Client: The target is the actin homologue MreB-like C-terminal domain-containing protein from Eubacteriales: MLADIGNGTMNVMYINECRPLEKKCFTEKYGTNQCILQIRENIMRQFGTKVDDTVIERFIRTGKADISEKYAKVIRDTVTEYVKGIFRILREHEYDSELMRLYIVGGGGCMIKNFGEYDTNRVIINTDICATAKGYEYLAELKFRRKGGAV

The starting design is a 92-residue minibinder: GLSYKEMFSQAMKVIENVLKQNGVSNDASKYEFDDYEFEFGDDDDLDDDEKEFKKLLIPLNLLVKLIAIEKGVPRLVEKLQKAVINFLLSVL

A model of the two together, with the target as the first chain:
Amino acid sequence: MLADIGNGTMNVMYINECRPLEKKCFTEKYGTNQCILQIRENIMRQFGTKVDDTVIERFIRTGKADISEKYAKVIRDTVTEYVKGIFRILREHEYDSELMRLYIVGGGGCMIKNFGEYDTNRVIINTDICATAKGYEYLAELKFRRKGGAV
Amino acid sequence: GLSYKEMFSQAMKVIENVLKQNGVSNDASKYEFDDYEFEFGDDDDLDDDEKEFKKLLIPLNLLVKLIAIEKGVPRLVEKLQKAVINFLLSVL
């Protein structure tokens, strides 16, 4: 199974030995931005504090932050639960760690890499393949603006 | 116009040409040209035109990334994606 975790979406393809299997794909609105939103909401709810998205993004990307432990704990707990949600979605779509490998690409792979519990022999994370989703989103958005403006 | 299968097949040829131009051999017979079975999640508020466009983009983007992993050429992902998008904008 190949999962591409972007800012706004998770796109998944079924594969066997790096080849597409059954030509099945699915998409979910389950990306890094939704996780950041949950973190902001949880910190606001618990402490009444607004934290900058760039601080949260750095913590997700690196697994480290120079911030108060009370905020860091909320971020770790929230991302940990979000990663459990990712694996729940994958299992609902027939993911089984005993039957298949999982390949994770995209910037959202940092959430799993830094905060997830997984078998490193069964889950392969390639965060260097994540840099280009913005180009696709931008050009696709230009196409839809041309059509959506008419209706 | 072109059918889904024809557009997908031509997009795969665009991918192969970019790979060849960069010294990467790829066997297109490995990827079938039939429609992908596609499932949208809980965000099914997309209109029919957006769904049709994404039915091409999402599997092609995933295939580009899969090829980059298999061939060990992550640097080509952006170039391949740009070529695919430019092709699709020309036929849609």

What does the site look like?

Consultant: Binder residues 37 to 41 pair, backbone to backbone, with target residues 23 to 27. The binder's second helix lies across the target's L2, N11, M13 and I15, and both it and the third reach the target helix bearing Y136 and K143. Every structure and binding outcome here is a computer prediction, not a measurement.

Client: Take Y36F+E37G+E39H+N61H. The binder's Y36 rests on target M13, K23 and C25; its E37 and E39 pair with the target strand, E39 also hydrogen-bonding to H93; and its N61 grazes target D4. Weaker or stronger?

Consultant: Weaker, by prediction, with no reliable bound arrangement. Glycine may loosen the pairing strand, but no mutation can be singled out.

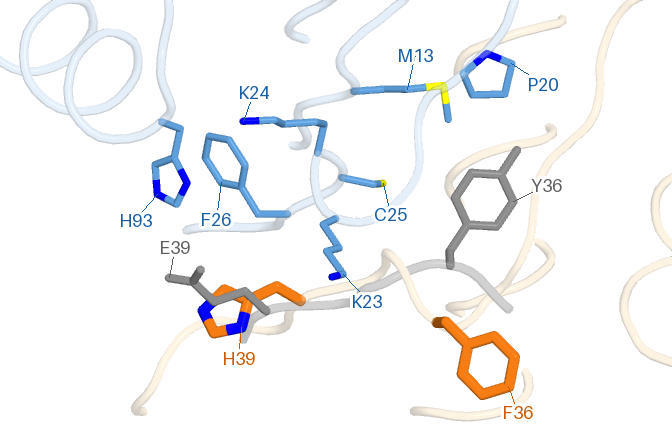
E39H and Y36F near target M13, C25 and H93, with old side chains gray, new ones orange and target residues blue. Each close-up shows one of several predicted models, with close polar atoms joined by dashes; the text follows the consensus of the predictions, so the two can differ.

Client: Binder E37 also leans on target K24. Would E37F alone be expected to raise or lower binding relative to the start?

Consultant: Lower it, most likely. Again no dependable complex emerges. An aromatic ring may suit the neighboring target lysines less well than an acid does.

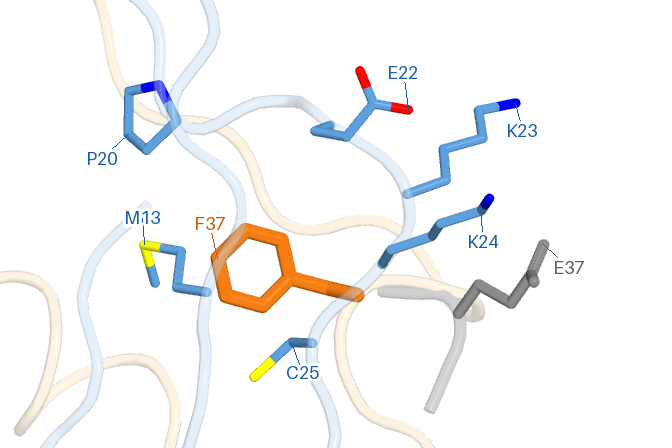
E37F beside target K23, K24 and C25.

Client: True or false: E37D, shortening that same side chain, changes binding very little.

Consultant: True, as modelled. D37 loses the contact with target K24 but keeps its charge and the backbone bonds to K23 and C25, so the extra length seems dispensable. The start remains the best design so far.

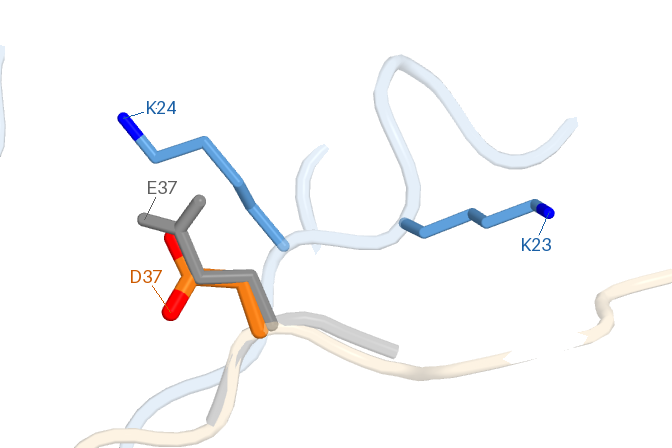
E37D beside target K23 and K24.

Client: What consequence does K30E+E32S+E37D+L66R have? Besides E37, this replaces the binder's loop residues K30, near the like-charged target R19, and E32, salt-bridged to target K23, plus L66, which meets target I15 and C18 from the second helix.

Consultant: Essentially none for predicted binding, so it is not kept. E30 and S32 have no lasting partners, while R66 touches target I15, bonds to the Y14 backbone and forms a salt bridge with E22. Gains and losses may cancel.

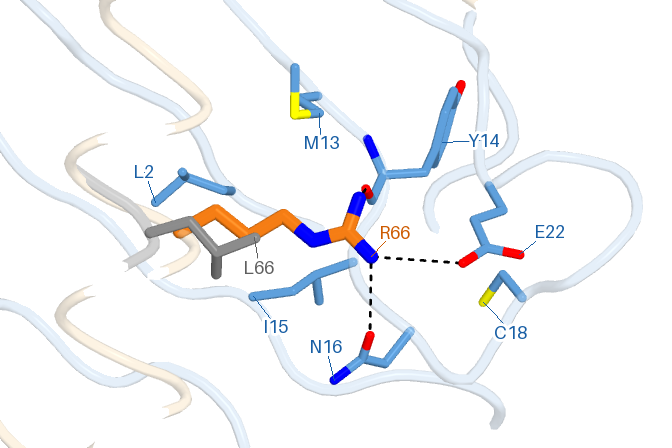
L66R among target Y14, I15, C18 and E22.

Client: Q81, in the binder's third helix, only brushes target T132. Is the binder worse after Q81M?

Consultant: No, it is predicted to bind about the same. M81 settles against target A133, apparently too small a gain to matter.

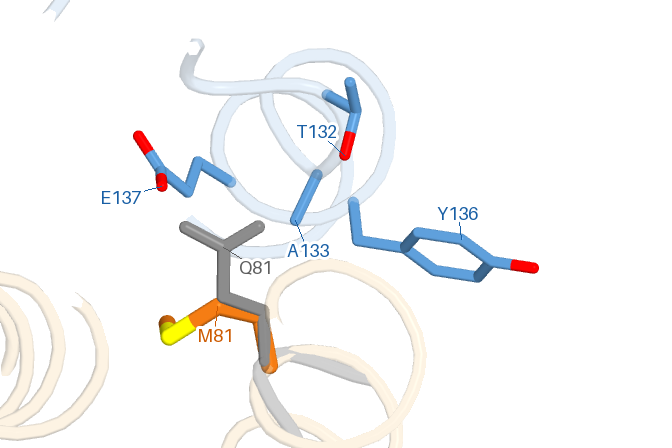
Q81M near target T132 and A133.

Client: F38, in the binder's strand, lies against target C25 and T27. Weaker or stronger with F38T?

Consultant: Stronger in the prediction, making this the best design so far. T38 touches only C25, but binder L62 now also reaches target V12. Threonine favors strands, and its smaller size may let the nearby helix seat better.

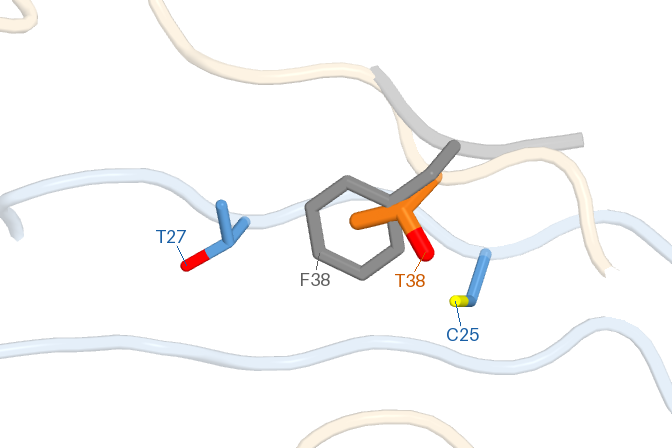
F38T against target C25 and T27.

Client: With F38T in place, L62 in the second helix nestles among target L2, N11, V12 and M13. Should L62M raise or lower binding?

Consultant: It is expected to lower it. Methionine meets the same residues, so the contacts don't explain the loss. Perhaps branched, less flexible leucine fits this patch better.

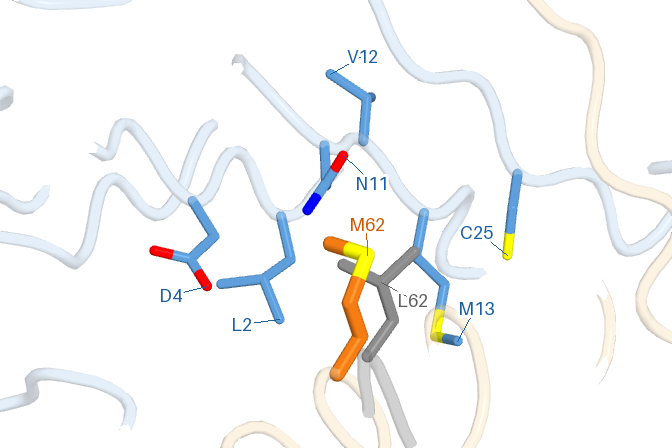
L62M among target L2, N11, V12 and M13.

Client: True or false: F33Y+P59L+L66Q+Q81S changes binding very little. Binder F33 has no regular partner, P59 skims target M13 and C25, L66 touches target I15, and Q81 here hydrogen-bonds to target T132.

Consultant: False; predicted binding deteriorates sharply. The binder shifts, Q66 makes only glancing contacts, and binder T38, F40 and G41 lose their hold on target C25 and T27. Polar glutamine on a greasy patch is one plausible cause among several.

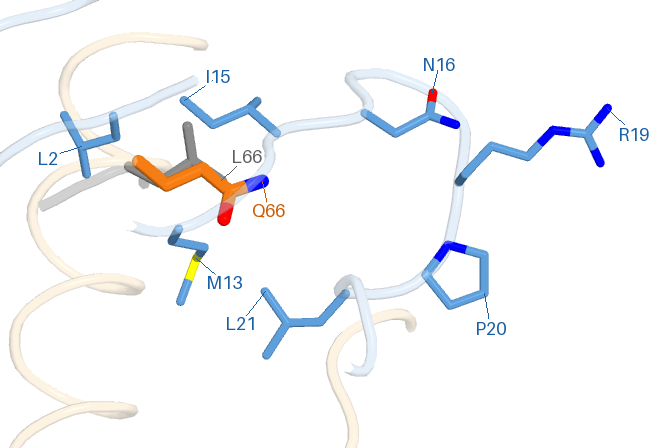
L66Q near target L2, M13, I15 and N16.

Client: What does K30T+E32P+P59A+E70R do? In the best design so far, binder K30, E32 and E70 make no persistent target contact, and P59 only its light one.

Consultant: Computed binding becomes much weaker. T30 makes a backbone bond to target K23, and R70 pairs with target E17 and touches Y103. However, binder F40 and G41 leave target T27, and binder D45 loses its salt bridge to target K29. The new contacts seemingly cannot make up for a frayed strand end.

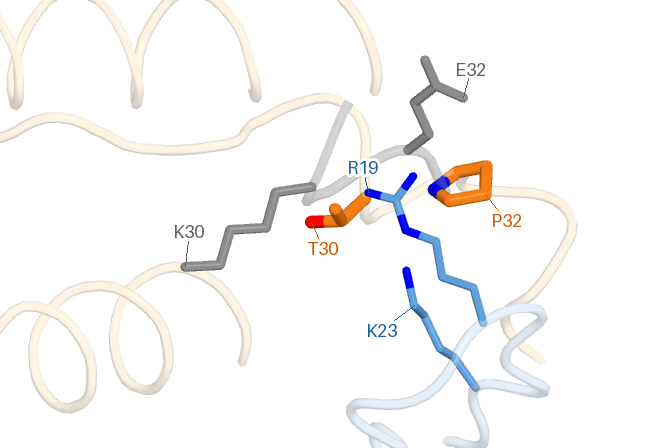
K30T and E32P near target R19 and K23.

Client: Is the binder worse after D43P+F53L+L66I+Q81M? Its D43 grazes target K29, F53 in the second helix rests on target A140 and F144, and L66 and Q81 meet target I15 and T132.

Consultant: Yes, it is predicted to bind far worse. L53 moves to target L139 and I66 adds target Y103, while binder E37 loses its backbone bonds to target K23 and C25. That unpairing may be the cost, though which mutation causes it is unclear.

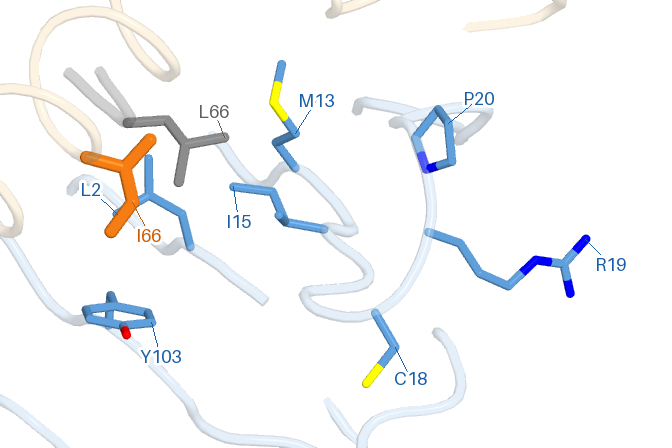
L66I near target I15, C18 and Y103.

Client: V64, in the binder's second helix, has no consistent contact with the target. Weaker or stronger with V64I?

Consultant: Stronger, as computed, and V64I is carried forward with F38T. I64 just reaches target Y136, and binder L66 gains target L2. With so little direct contact, the added bulk may work by adjusting how the helix sits.

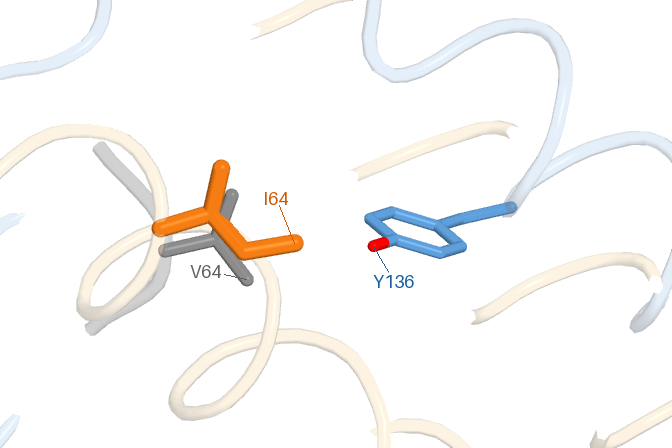
V64I near target Y136.

Client: I85, in the third helix, sits on target G135, Y136 and L139. Would I85Y raise or lower binding relative to the best design so far?

Consultant: Neither; the prediction is about unchanged, and I85 stays. Y85 lies against target A133, Y136 and E137, hydrogen-bonding to the last, but binder F53 loses target L139 and K143. It looks like an even trade.

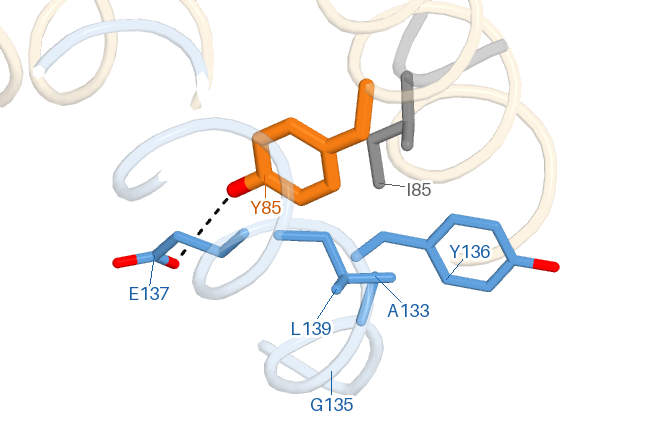
I85Y among target A133, Y136, E137 and L139.

Client: True or false: D43E+L57F+I58V+Q81E makes little difference. Binder D43 brushes target K29, L57 touches target Y136, I58 spans target N11 and T27, and Q81 meets target A131 and bonds to the T132 backbone.

Consultant: True of predicted binding, and none is kept. E43 and F57 have no stable partners, V58 retains target N11, and E81 hardly engages. Binder F53 and K54 take up contact with target Y136, which may compensate.

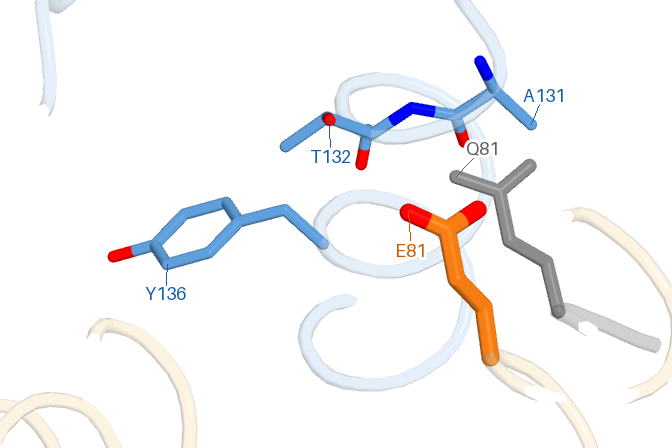
Q81E near target A131, T132 and Y136.

Client: What follows from F53I+L57Y+N61A+E70D, all in the second helix? F53 covers target L139, A140, K143 and F144. L57 and N61 touch target Y136, N61 also hydrogen-bonds to target D4, and E70 lies against target C18.

Consultant: Modelled binding becomes stronger, and all four join the best design so far. I53 keeps target K143, Y57 keeps Y136, D70 keeps C18, and A61 disengages, while binder L89 gains target L142. The contacts alone don't explain the gain. Aromatic packing by Y57 or alanine's liking for helices could contribute, but neither is isolated.

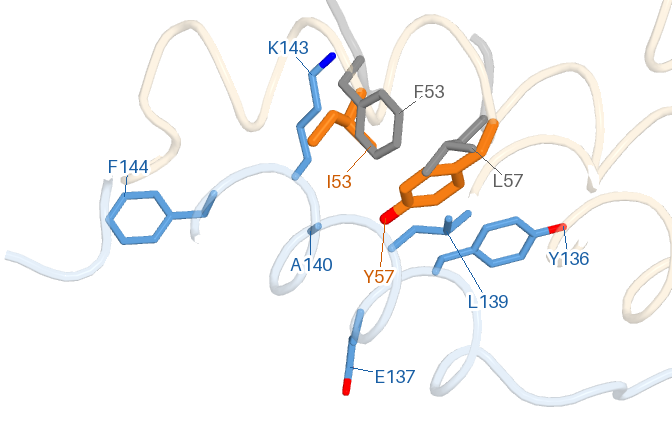
F53I and L57Y along target Y136, L139, K143 and F144.

Client: Binder L66 now sits among target I15, C18 and P20. Is the binder worse after L66R alone?

Consultant: Yes, far worse by prediction, with no trustworthy placement on the target. A charge probably suits this hydrophobic patch poorly. The earlier design with R66 tolerates it, perhaps because its different sequence lets the arginine reach target E22.

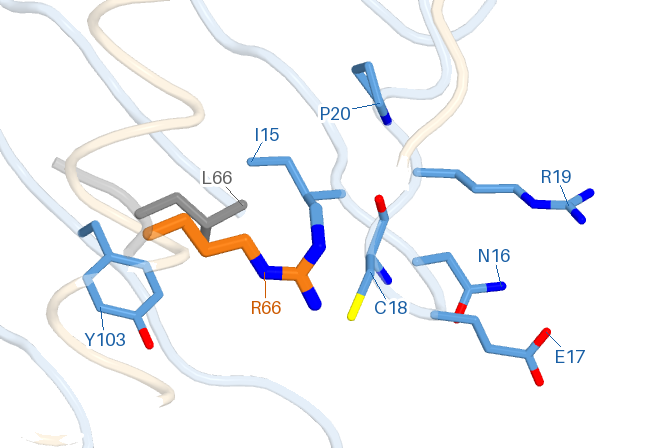
L66R near target I15, C18 and P20.

Client: E52, also in the second helix, holds no lasting contact with the target. Weaker or stronger with E52R?

Consultant: Much weaker, the prediction says. R52 has no partner either, so direct contacts give no explanation. Reversing the charge might reduce attraction to the target's basic K143, R146 and K147, or unsettle the binder's own helix.

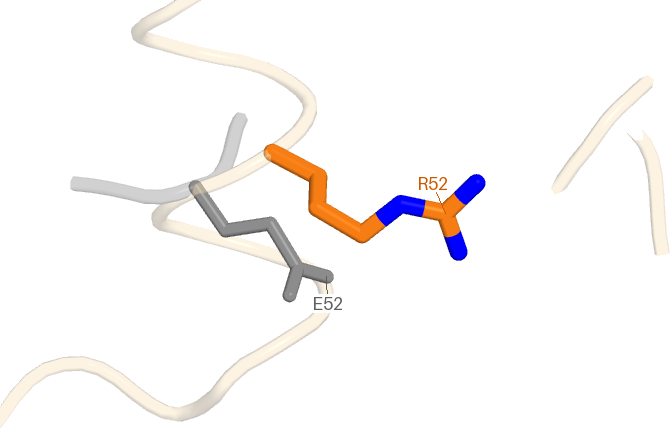
E52R, with the old binder laid onto the new pose and no target residue near enough to draw.

Client: Binder I53 leans on target K143. Would you expect I53V to raise or lower binding?

Consultant: I would expect it to lower binding greatly. V53 touches target L139 instead. Valine may be too short to fill the same space, although so small a change in contacts hardly accounts for the size of the drop.

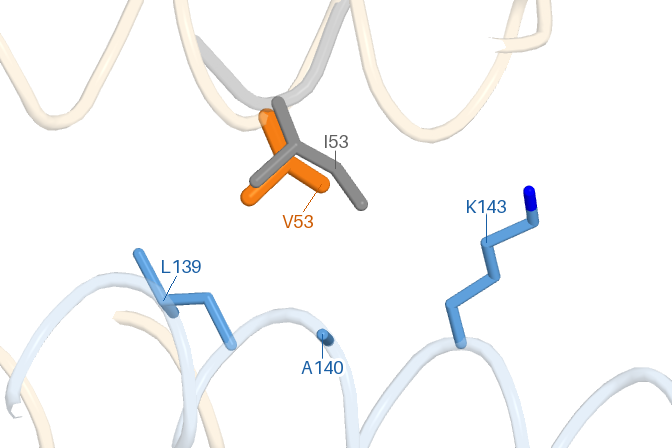
I53V near target L139, A140 and K143.

Client: True or false: E39Q changes binding very little. Binder E39 makes backbone bonds to target C25 and T27 and lies against F26.

Consultant: False; computed binding falls steeply. The binder shifts, Q39 loses those contacts, and binder D45 parts from target K29. Glutamine could make the same backbone bonds, so the negative charge probably helps position the strand along this lysine-rich edge.

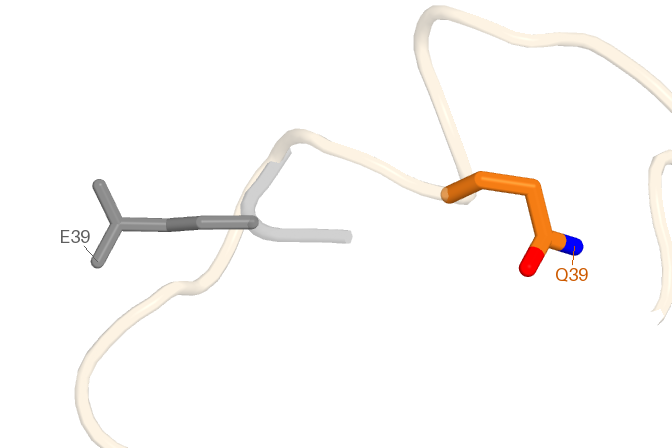
E39Q, with the old binder overlaid on the new pose and no target residue close enough to show.

Client: Which design is best overall?

Consultant: The one with F38T+F53I+L57Y+N61A+V64I+E70D, which is predicted to bind far better than the start and has a confidently modelled interface. Its sequence is: GLSYKEMFSQAMKVIENVLKQNGVSNDASKYEFDDYETEFGDDDDLDDDEKEIKKLYIPLALLIKLIAIDKGVPRLVEKLQKAVINFLLSVL

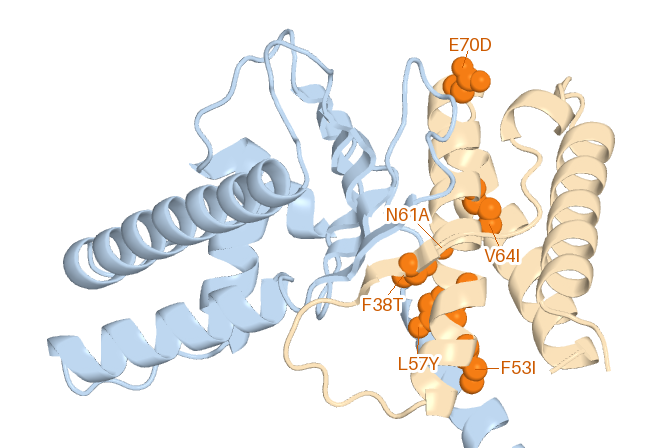
The whole final complex, target pale blue and binder pale orange, with side chains that differ from the start as orange spheres.

Client: So what does this target want from a binder?

Consultant: The predictions favor an acidic strand, binder residues 37 to 41, paired with target K23, C25 and T27. They prefer glutamate at 39, either acid at 37, and threonine over phenylalanine at 38. Nearby, binder D34 and D35 form salt bridges with target K23, D45 with target K29, and D49 with target K147.

They also favor leucines at binder 62 and 66, covering the largely hydrophobic target surface from L2 and M13 to I15 and P20, with binder K65 paired to target D4. Isoleucine does better than valine at both 53 and 64. Against the target helix from G135 to K143, the best design places nonpolar or aromatic side chains: I53, Y57, I85, L88 and L89. Positions 81 and 85 each accept a substitution with little predicted effect.

The predictions argue against removing the acid at 37 or 39, reversing the charge at 52, using methionine at 62 and, in most settings tried, replacing L66. They also give little reason to seek a new salt bridge at the expense of the strand pairing.